# Fitting an antibody to the helices of a RelE/ParE toxin

A glutamine on one of the target's helices sits where the antibody's heavy-chain N-terminus, CDR-H1 and CDR-H3 converge. Around it lie hydrophobic side chains and several acids. The target is a RelE/ParE family toxin from a type II toxin-antitoxin system in Bacteroidota, and the binder is an antibody Fv.

Target sequence: MKRLLLTERALDDIQDIYEYSATQWGDKVASDYIQGFEDCFSLLQSNEGLLKINRKISSRFIAYPIQKHILICDIIDDAICILTVRHASMDLMERLRKLEPTLDEEAKALFKRI

Starting design: VH: QVQLQESGPGLVKPSETLSLTCAVSGYSVILFMDWGWIRQPPGKGLEWIGSIDDKGSTKYNPSLKSRVTISVDTSKNQFSLKLSSVTAADTAVYYCAGKYYVLTGFKNWGQGTLVTVSS VL: QSVLTQPPSVSAAPGQKVTISCSGSSSISDKDGFSWYQQLPGTAPKRLIYDDNLRSSGIPDRFSGSKSGTSATLGITGLQTGDEADYYCGTVDSSGNAVFGGGTKLEIK

Folding the sequences together gives this model.
Amino acid sequence: MKRLLLTERALDDIQDIYEYSATQWGDKVASDYIQGFEDCFSLLQSNEGLLKINRKISSRFIAYPIQKHILICDIIDDAICILTVRHASMDLMERLRKLEPTLDEEAKALFKRI
Amino acid sequence: QVQLQESGPGLVKPSETLSLTCAVSGYSVILFMDWGWIRQPPGKGLEWIGSIDDKGSTKYNPSLKSRVTISVDTSKNQFSLKLSSVTAADTAVYYCAGKYYVLTGFKNWGQGTLVTVSS
Amino acid sequence: QSVLTQPPSVSAAPGQKVTISCSGSSSISDKDGFSWYQQLPGTAPKRLIYDDNLRSSGIPDRFSGSKSGTSATLGITGLQTGDEADYYCGTVDSSGNAVFGGGTKLEIK
């Protein structure tokens, strides 16, 4: 299995998704939705080829759709790095382009510890 | 926002069991987080008591492990600490805290509750 | 005794720079990350740095962290009177148990 790492940005995004979902539909629905991300992370660790099917949506990063969101990922050596979790929307590419330098720095900092 | 709040008796008699609960709001107690108890005797430093992960697995400070139990109540979205056979040396401010299981360091902290062990 | 050793205190003037060391014993893995916490009087600890050198959200860049082997350093530049606090390092030992340093009191003169 591949090692899977999450940036604090990605984890904070998941927490924000939980808070929004819980406000709209209650804690049970929110918990089930976020469990879907945890299940997805386990699947990707065992099947990294699923990331290779999805084409880059920026110059560097991989997008993997899950439920109503998209995981923005990188593969660094033998690790899958989840950089951010974004709602799927029409302006996603423009927003990611603005974040790309920051995401790259966060990925490099996290990987440097390995 | 994830918020943590300690609750429990502020006074415990020697030899009895100290029992505290941490209520977690704004996030699920079983998702991506390790939950810990840290204490601080008055005027002293931080001492980790133990942690429980999102799968229910526990780790305890070896110096305390024979007296410590940490558990999760998913129906109430809470986790708890029991410390048995207390003495005056167990007088401290007790914090509950959470960390993302893949990152270092406790990110979310309760405000702390003072527990005094006295007759 | 303590697996993480910090100086008991450091002092500096407003606007200056200070470093706080955290020296790990042989039981500390060089693979595990260090965290740093600020504790203002009467408050809970606040995480400043995680994974050796990453700042928590909202922490200004005048706070920095670094690691060398089993030792870590917190740097604070542009010192302000509000930085007067106790500072703790933290990590995990070789058994996966969390550990904290003894704390360092920062005094702003």
């Amino acid at each position: 299995m591949k090692r899977l790492l999450l940036t604090e940005r990605a984890l904070d995004d998941i927490q924000d998704i939980y808070e929004y979902s819980a406000t709209q539909w209650g804690d049970k629905v929110a918990s089930d939705y976020i469990q879907g991300f945890e299940d997805c992370f386990s699947l990707l660790q065992s099947n990294e080829g699923l990331l290779k099917i999805n084409r880059k949506i920026s110059s560097r990063f991989i997008a993997y759709p899950i439920q109503k969101h998209i995981l923005i990922c990188d593969i660094i050596d033998d690790a899958i790095c989840i950089l951010t979790v974004r709602h799927a929307s029409m302006d996603l590419m423009e927003r990611l382009r603005k974040l790309e330098p920051t995401l790259d720095e966060e990925a490099k900092a996290l990987f440097k510890r390995i | 926002q994830v918020q943590l709040q300690e609750s429990g008796p502020g006074l415990v008699k020697p030899s009895e069991t100290l029992s505290l609960t941490c209520a977690v709001s704004g996030y699920s107690v079983i998702l991506f987080m390790d939950w810990g108890w840290i204490r601080q005797p008055p005027g002293k430093g931080l001492e980790w008591i133990g942690s429980i992960d999102d799968k229910g697995s526990t780790k305890y400070n070896p110096s305390l492990k024979s007296r410590v139990t940490i558990s999760v109540d998913t129906s109430k979205n809470q986790f708890s600490l029991k410390l048995s056979s207390v003495t005056a040396a167990d007088t401290a401010v007790y914090y509950c805290a959470g960390k993302y299981y893949v990152l270092t360091g406790f990110k979310n902290w309760g405000q702390g509750t003072l527990v005094t062990v006295s007759s | 005794q303590s697996v993480l050793t910090q100086p008991p205190s450091v002092s500096a003037a407003p606007g200056q720079k200070v470093t706080i060391s955290c020296s790990g014993s042989s039981s500390i893995s060089d693979k595990d990350g260090f965290s740093w916490y600020q504790q203002l009087p009467g408050t809970a600890p606040k995480r400043l740095i995680y994974d050796d050198n990453l700042r928590s959200s909202g922490i200004p860049d005048r706070f920095s962290g670094s690691k060398s082997g089993t030792s870590a350093t917190l740097g604070i530049t542009g010192l302000q009177t509000g930085d007067e606090a106790d500072y703790y390092c933290g990590t995990v030992d070789s058994s996966g148990n969390a550990v904290f340093g003894g704390g360092t009191k920062l005094e702003i003169k």

HC and LC mark the binder's heavy and light chains, each numbered sequentially rather than by an antibody scheme. Every variant is built on the incumbent, the best design so far, and compared with it. The structures and outcomes here are computed predictions, plausible but untested by experiment.

## CDR-H3 and its neighbors around Asp12 and Gln15

The first variant pairs HC Y100W with LC D51T. HC Tyr100 rests on target Leu11 and hydrogen-bonds to Asp12 and Gln15, while LC Asp51 forms a salt bridge with target Arg113. The pair is predicted to diminish binding. No reliable pose emerges, though losing both the hydroxyl and the charge plausibly weakens two polar attachments.

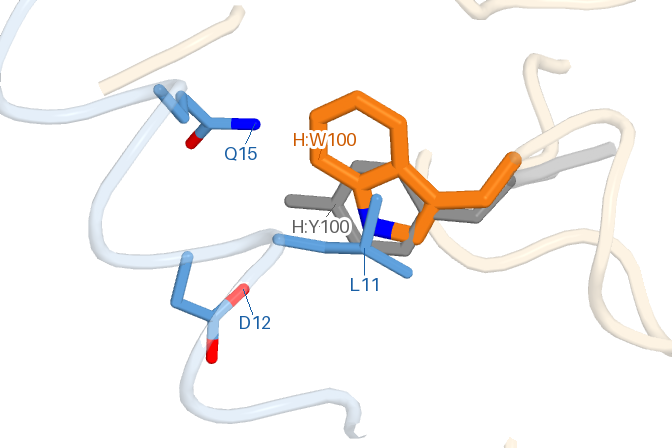
HC Y100W, with the old side chain in gray, the new one in orange, and target Leu11, Asp12 and Gln15 in blue. Throughout, dashed lines are the polar contacts of just the one model drawn; a bond that most other predictions lack is treated as absent in the text.

HC Y27R/Y100S replaces the same tyrosine along with HC Tyr27, which lies against target Gln15 and Tyr18. This is predicted to destabilize the complex severely. The binder cannot be placed with confidence; removing both rings may cost too much packing.

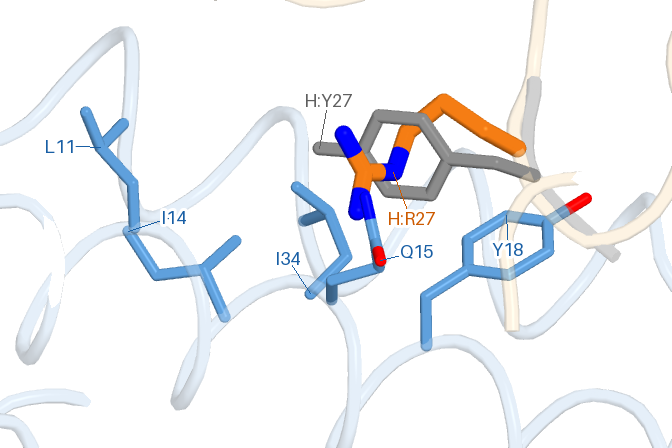
HC Y27R, overlaid on the earlier design's pose, near target Ile14, Gln15 and Tyr18.

HC K107L changes the lysine that forms a salt bridge with target Asp12. It is predicted to diminish binding sharply. The new pose is uncertain, but leucine cannot pair with an acid, which suggests that the charge matters. The starting design remains the incumbent.

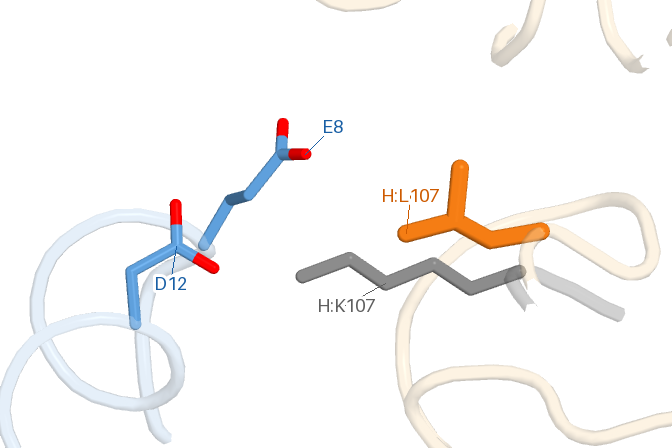
HC K107L beside target Glu8 and Asp12.

## CDR-H1 beside Ile34

HC L31F changes a leucine that touches target Tyr18 and Ile34. The swap is predicted to boost binding greatly, and this variant becomes the incumbent. HC Phe31 lies across target Ser31, Ile34 and Gln35, probably covering the helix better with its broad ring. HC Tyr100 also gains packing on target Gln15 and a hydrogen bond to the Asp12 backbone, although HC Phe32 loses touch with target Ile34.

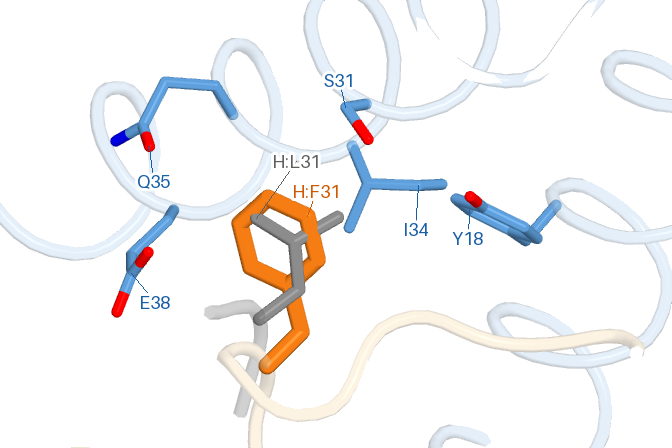
HC L31F among target Tyr18, Ser31, Ile34 and Gln35.

## Around Glu8 and Arg113

In the incumbent, HC Met33 grazes target Gln15 and HC Leu103 leans on target Arg113. Changing both, as HC M33Y/L103V, is predicted to destabilize the complex substantially. HC Tyr33 hydrogen-bonds to Gln15, but HC Tyr100 stops packing there, and HC Val103 only skims target Glu8 and Arg113. Lost packing may outweigh the gains, which include a salt bridge from LC Asp52 to target Lys112.

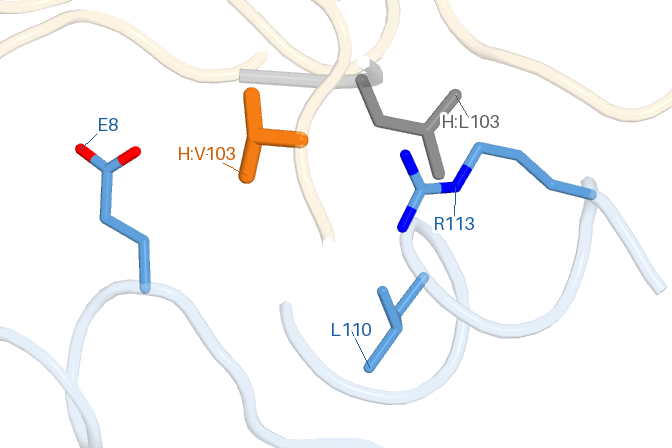
HC L103V with target Glu8, Leu110 and Arg113.

LC K31E/Y50H alters a lysine that brushes target Arg113 and Ile114 and a tyrosine resting on target Glu8. The variant is predicted to diminish binding. LC Glu31 finds no lasting partner, and LC His50 still touches Glu8, but HC Tyr100 no longer does. Looser packing around that acid may be responsible.

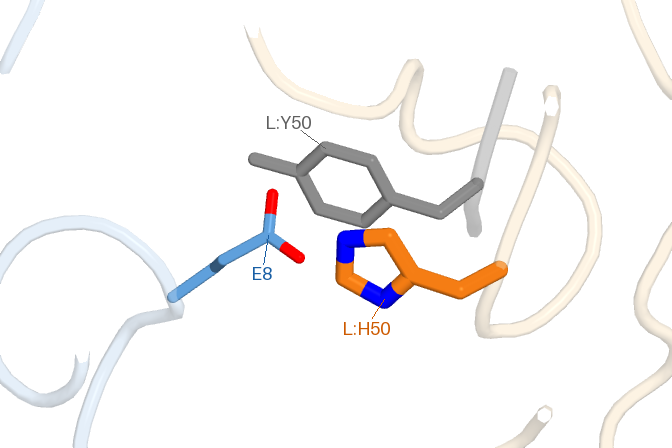
LC Y50H next to target Glu8.

## CDR-H1 across Gln15, Tyr18 and Ile34

HC Y27W enlarges the ring that sits on target Gln15 and Tyr18. This single change is predicted to diminish binding steeply. HC Trp27 trades Tyr18 for target Ile14, HC Ser28 also leaves Tyr18, and HC Phe31 loses target Ser31 and Gln35. Despite new contacts elsewhere, the extra bulk seems to unseat the loop.

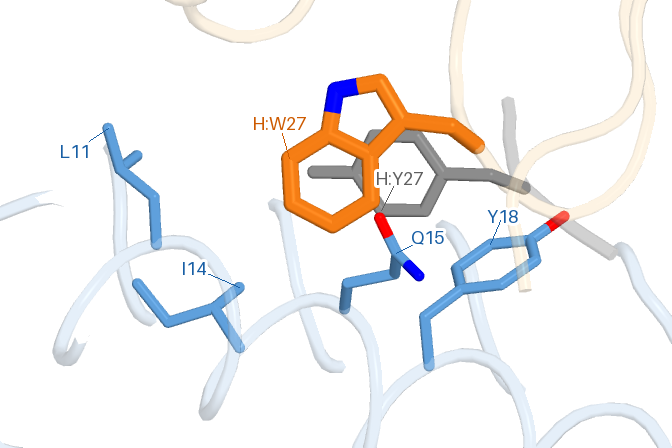
HC Y27W with target Leu11, Ile14, Gln15 and Tyr18.

HC Y27T/F32Y with LC Y50H revisits the tyrosines on target Tyr18 and Glu8, and changes a phenylalanine nestled among target Leu11, Ile14, Glu38 and Phe41. Together they are predicted to destabilize the complex greatly. HC Thr27 hydrogen-bonds to target Gln15 but misses Tyr18, HC Tyr32 loses Ile14 and Phe41, and LC His50 stays on Glu8. A hydroxyl may suit the hydrophobic patch poorly, though no single change can be blamed.

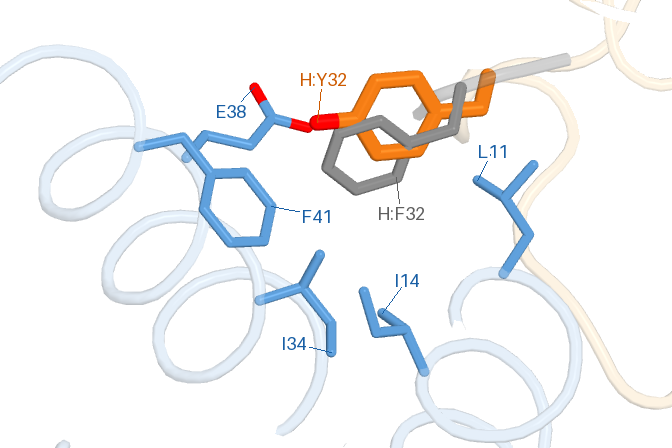
HC F32Y among target Leu11, Ile14, Glu38 and Phe41.

Next comes HC S28F/Y101V/L103T. HC Ser28 touches target Tyr18, HC Tyr101 meets target Leu11 and hydrogen-bonds to the Leu6 backbone, and HC Leu103 contacts target Arg113. The combination is predicted to diminish binding. HC Phe28 reaches target Tyr18, Ser31 and Ile34, while HC Phe31 leaves the latter two. HC Thr103 hydrogen-bonds to target Glu8, and HC Val101 has no stable contact. The pose shifts, perhaps because the rings at HC 28 and 31 compete for one surface.

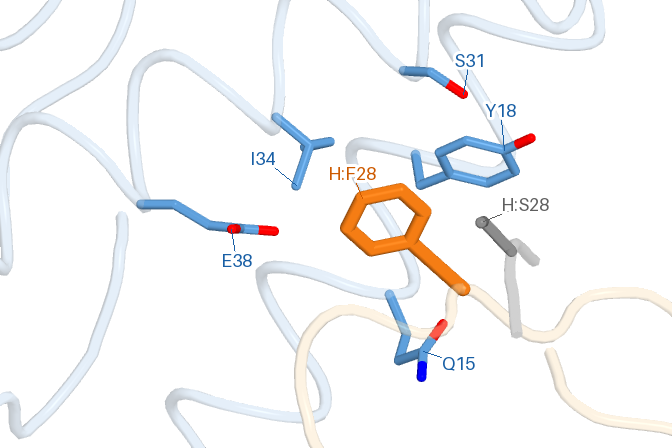
HC S28F near target Gln15, Tyr18, Ser31 and Ile34.

HC F31E puts an acid in place of the ring covering target Ser31, Ile34 and Gln35. It is predicted to destabilize the complex severely, and no dependable pose results. Glutamate likely gives up hydrophobic packing while bringing a like charge near target Glu38.

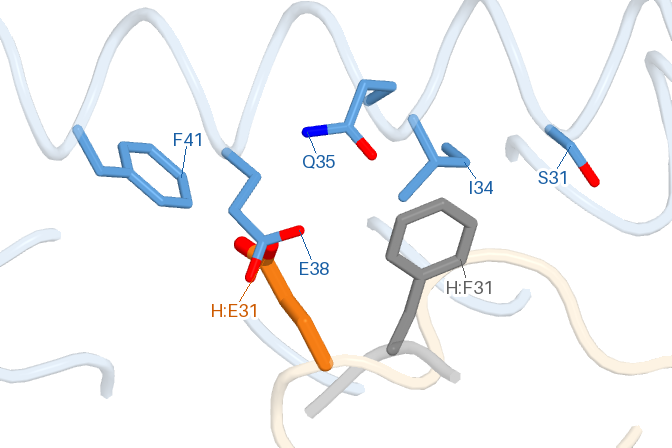
HC F31E, overlaid on the earlier design's pose, with target Ser31, Ile34, Gln35 and Glu38.

HC Y27Q/T104G with LC Y50V replaces the tyrosines on target Tyr18 and Glu8, plus a threonine that just reaches Glu8. These changes are predicted to diminish binding greatly. Without a trustworthy pose, contacts cannot explain the result, although the loss of both aromatic faces is a reasonable suspect.

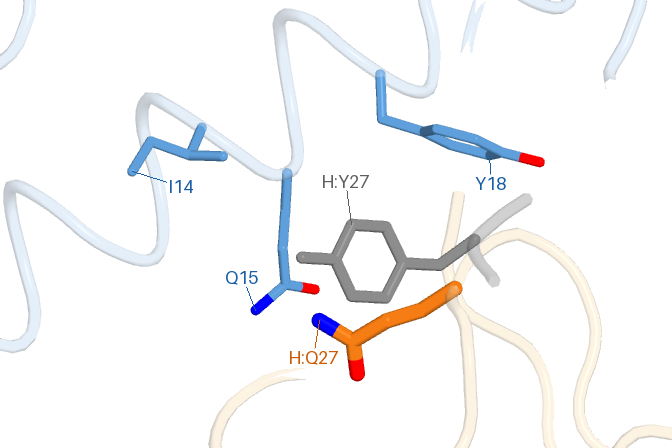
HC Y27Q beside target Ile14, Gln15 and Tyr18.

HC M33Y now appears alone, replacing the methionine that grazes target Gln15. It is predicted to destabilize the complex, so the HC L31F design stays the incumbent. Again HC Tyr33 hydrogen-bonds to Gln15 while HC Tyr100 loses its packing there, apparently a poor trade in this setting. The earlier pairing with HC L103V fares worse, suggesting that valine adds a cost in that variant.

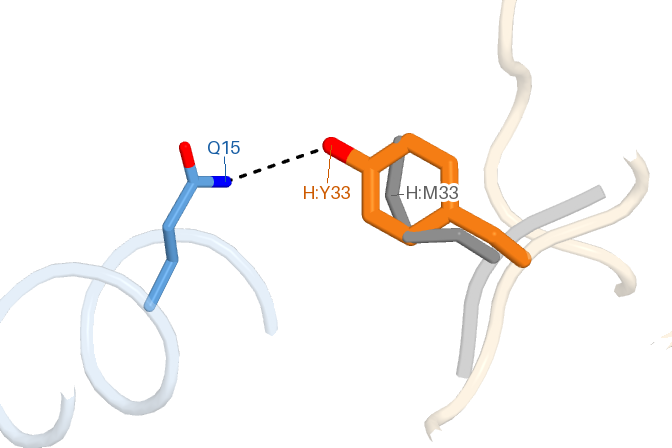
HC M33Y beside target Gln15.

## CDR-H3 and the light chain at the C-terminal helix

HC L103V/T104S with LC G33L changes the leucine on target Arg113, the threonine near target Glu8, and a glycine that scarcely reaches Arg113. This variant is predicted to stabilize the complex, and all three changes carry forward. LC Leu33 packs against target Lys112, which also gains hydrogen bonds from LC Asp51 and Asn53. HC Val103 settles on Glu8, while HC Ser104 makes no persistent contact. The new hold on Lys112 is a likely contributor, though nothing isolates it.

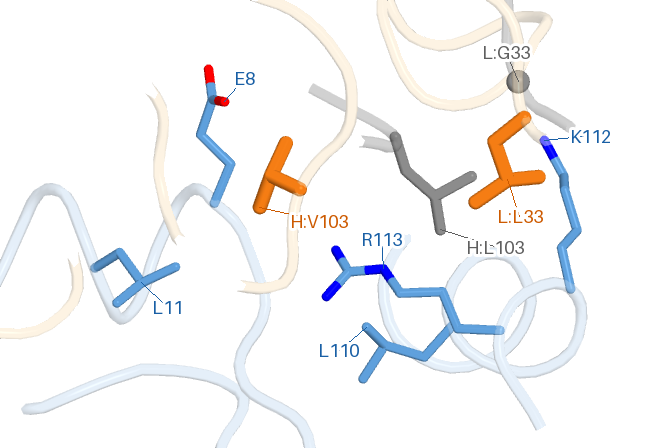
HC L103V and LC G33L with target Glu8, Leu11, Lys112 and Arg113.

HC M33Y/V102G changes the methionine beside target Gln15 and a valine whose backbone hydrogen-bonds to target Arg113. The pair is predicted to boost binding, giving a new incumbent. HC Gly102 keeps the backbone bond, LC Leu33 extends onto Arg113, and HC Tyr33 makes the same trade at Gln15 as before. Glycine may let the loop accommodate the tyrosine, but the surrounding design has changed too, so the cause is unresolved.

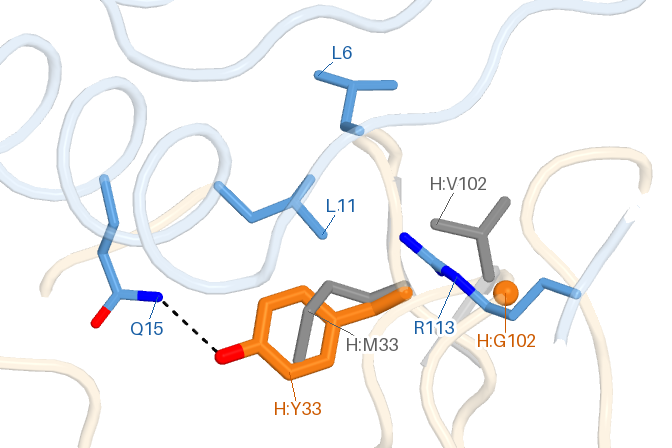
HC M33Y/V102G with target Leu6, Leu11, Gln15 and Arg113.

HC G102V with LC L54W restores valine at the backbone contact with target Arg113 and enlarges a leucine resting on target Ala109. The result is predicted to diminish binding, and the incumbent stands. HC Val102 retains the bond, LC Trp54 spreads over target Glu105, Glu106 and Ala109, and HC Lys55 gains a salt bridge with target Glu38. However, HC Tyr100 loses packing on target Asp12, as does LC Leu33 on target Lys112, and those losses may count for more.

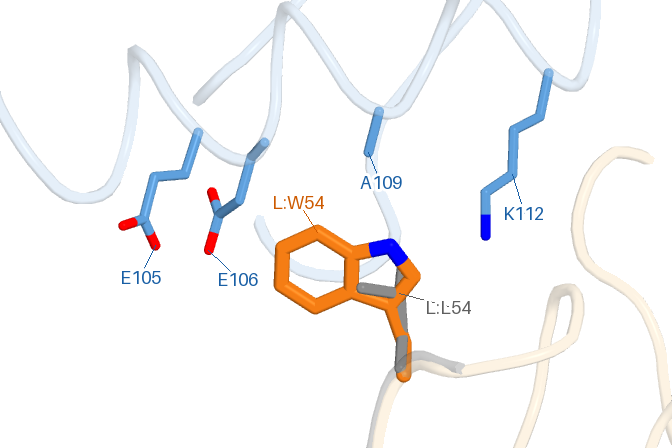
LC L54W near target Glu105, Glu106, Ala109 and Lys112.

## The whole interface

The best design carries HC L31F/M33Y/V102G/L103V/T104S and LC G33L. Together these changes are predicted to boost binding greatly over the start, and the interface is modelled with confidence.

Final design: VH: QVQLQESGPGLVKPSETLSLTCAVSGYSVIFFYDWGWIRQPPGKGLEWIGSIDDKGSTKYNPSLKSRVTISVDTSKNQFSLKLSSVTAADTAVYYCAGKYYGVSGFKNWGQGTLVTVSS VL: QSVLTQPPSVSAAPGQKVTISCSGSSSISDKDLFSWYQQLPGTAPKRLIYDDNLRSSGIPDRFSGSKSGTSATLGITGLQTGDEADYYCGTVDSSGNAVFGGGTKLEIK

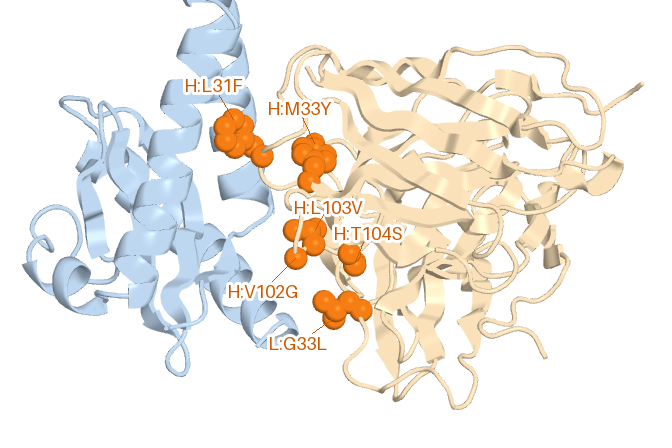
The final complex, with the target in pale blue, the binder in pale orange, and side chains that differ from the start as orange spheres.

Against this target, the predictions favor closely fitted aromatic rings in CDR-H1: HC Tyr27 on target Gln15 and Tyr18, HC Phe31 over target Ile34, and HC Phe32 among target Leu11, Ile14 and Phe41. They also favor keeping HC Tyr100 bonded to target Asp12 and Gln15, with positive partners for the acids: HC Lys107 for Asp12 and LC Arg47, never varied, for target Glu8.

At target Lys112 and Arg113, the preferred arrangement combines hydrophobic LC Leu33 with polar LC Asp51 and Asn53. Smaller residues at HC 102 to 104 and tyrosine at HC 33 are supported only in combination. The predictions argue against an acid at HC 31, losing the charge at HC 107, replacing HC Tyr27, and adding bulk that wins new contacts at the expense of established ones.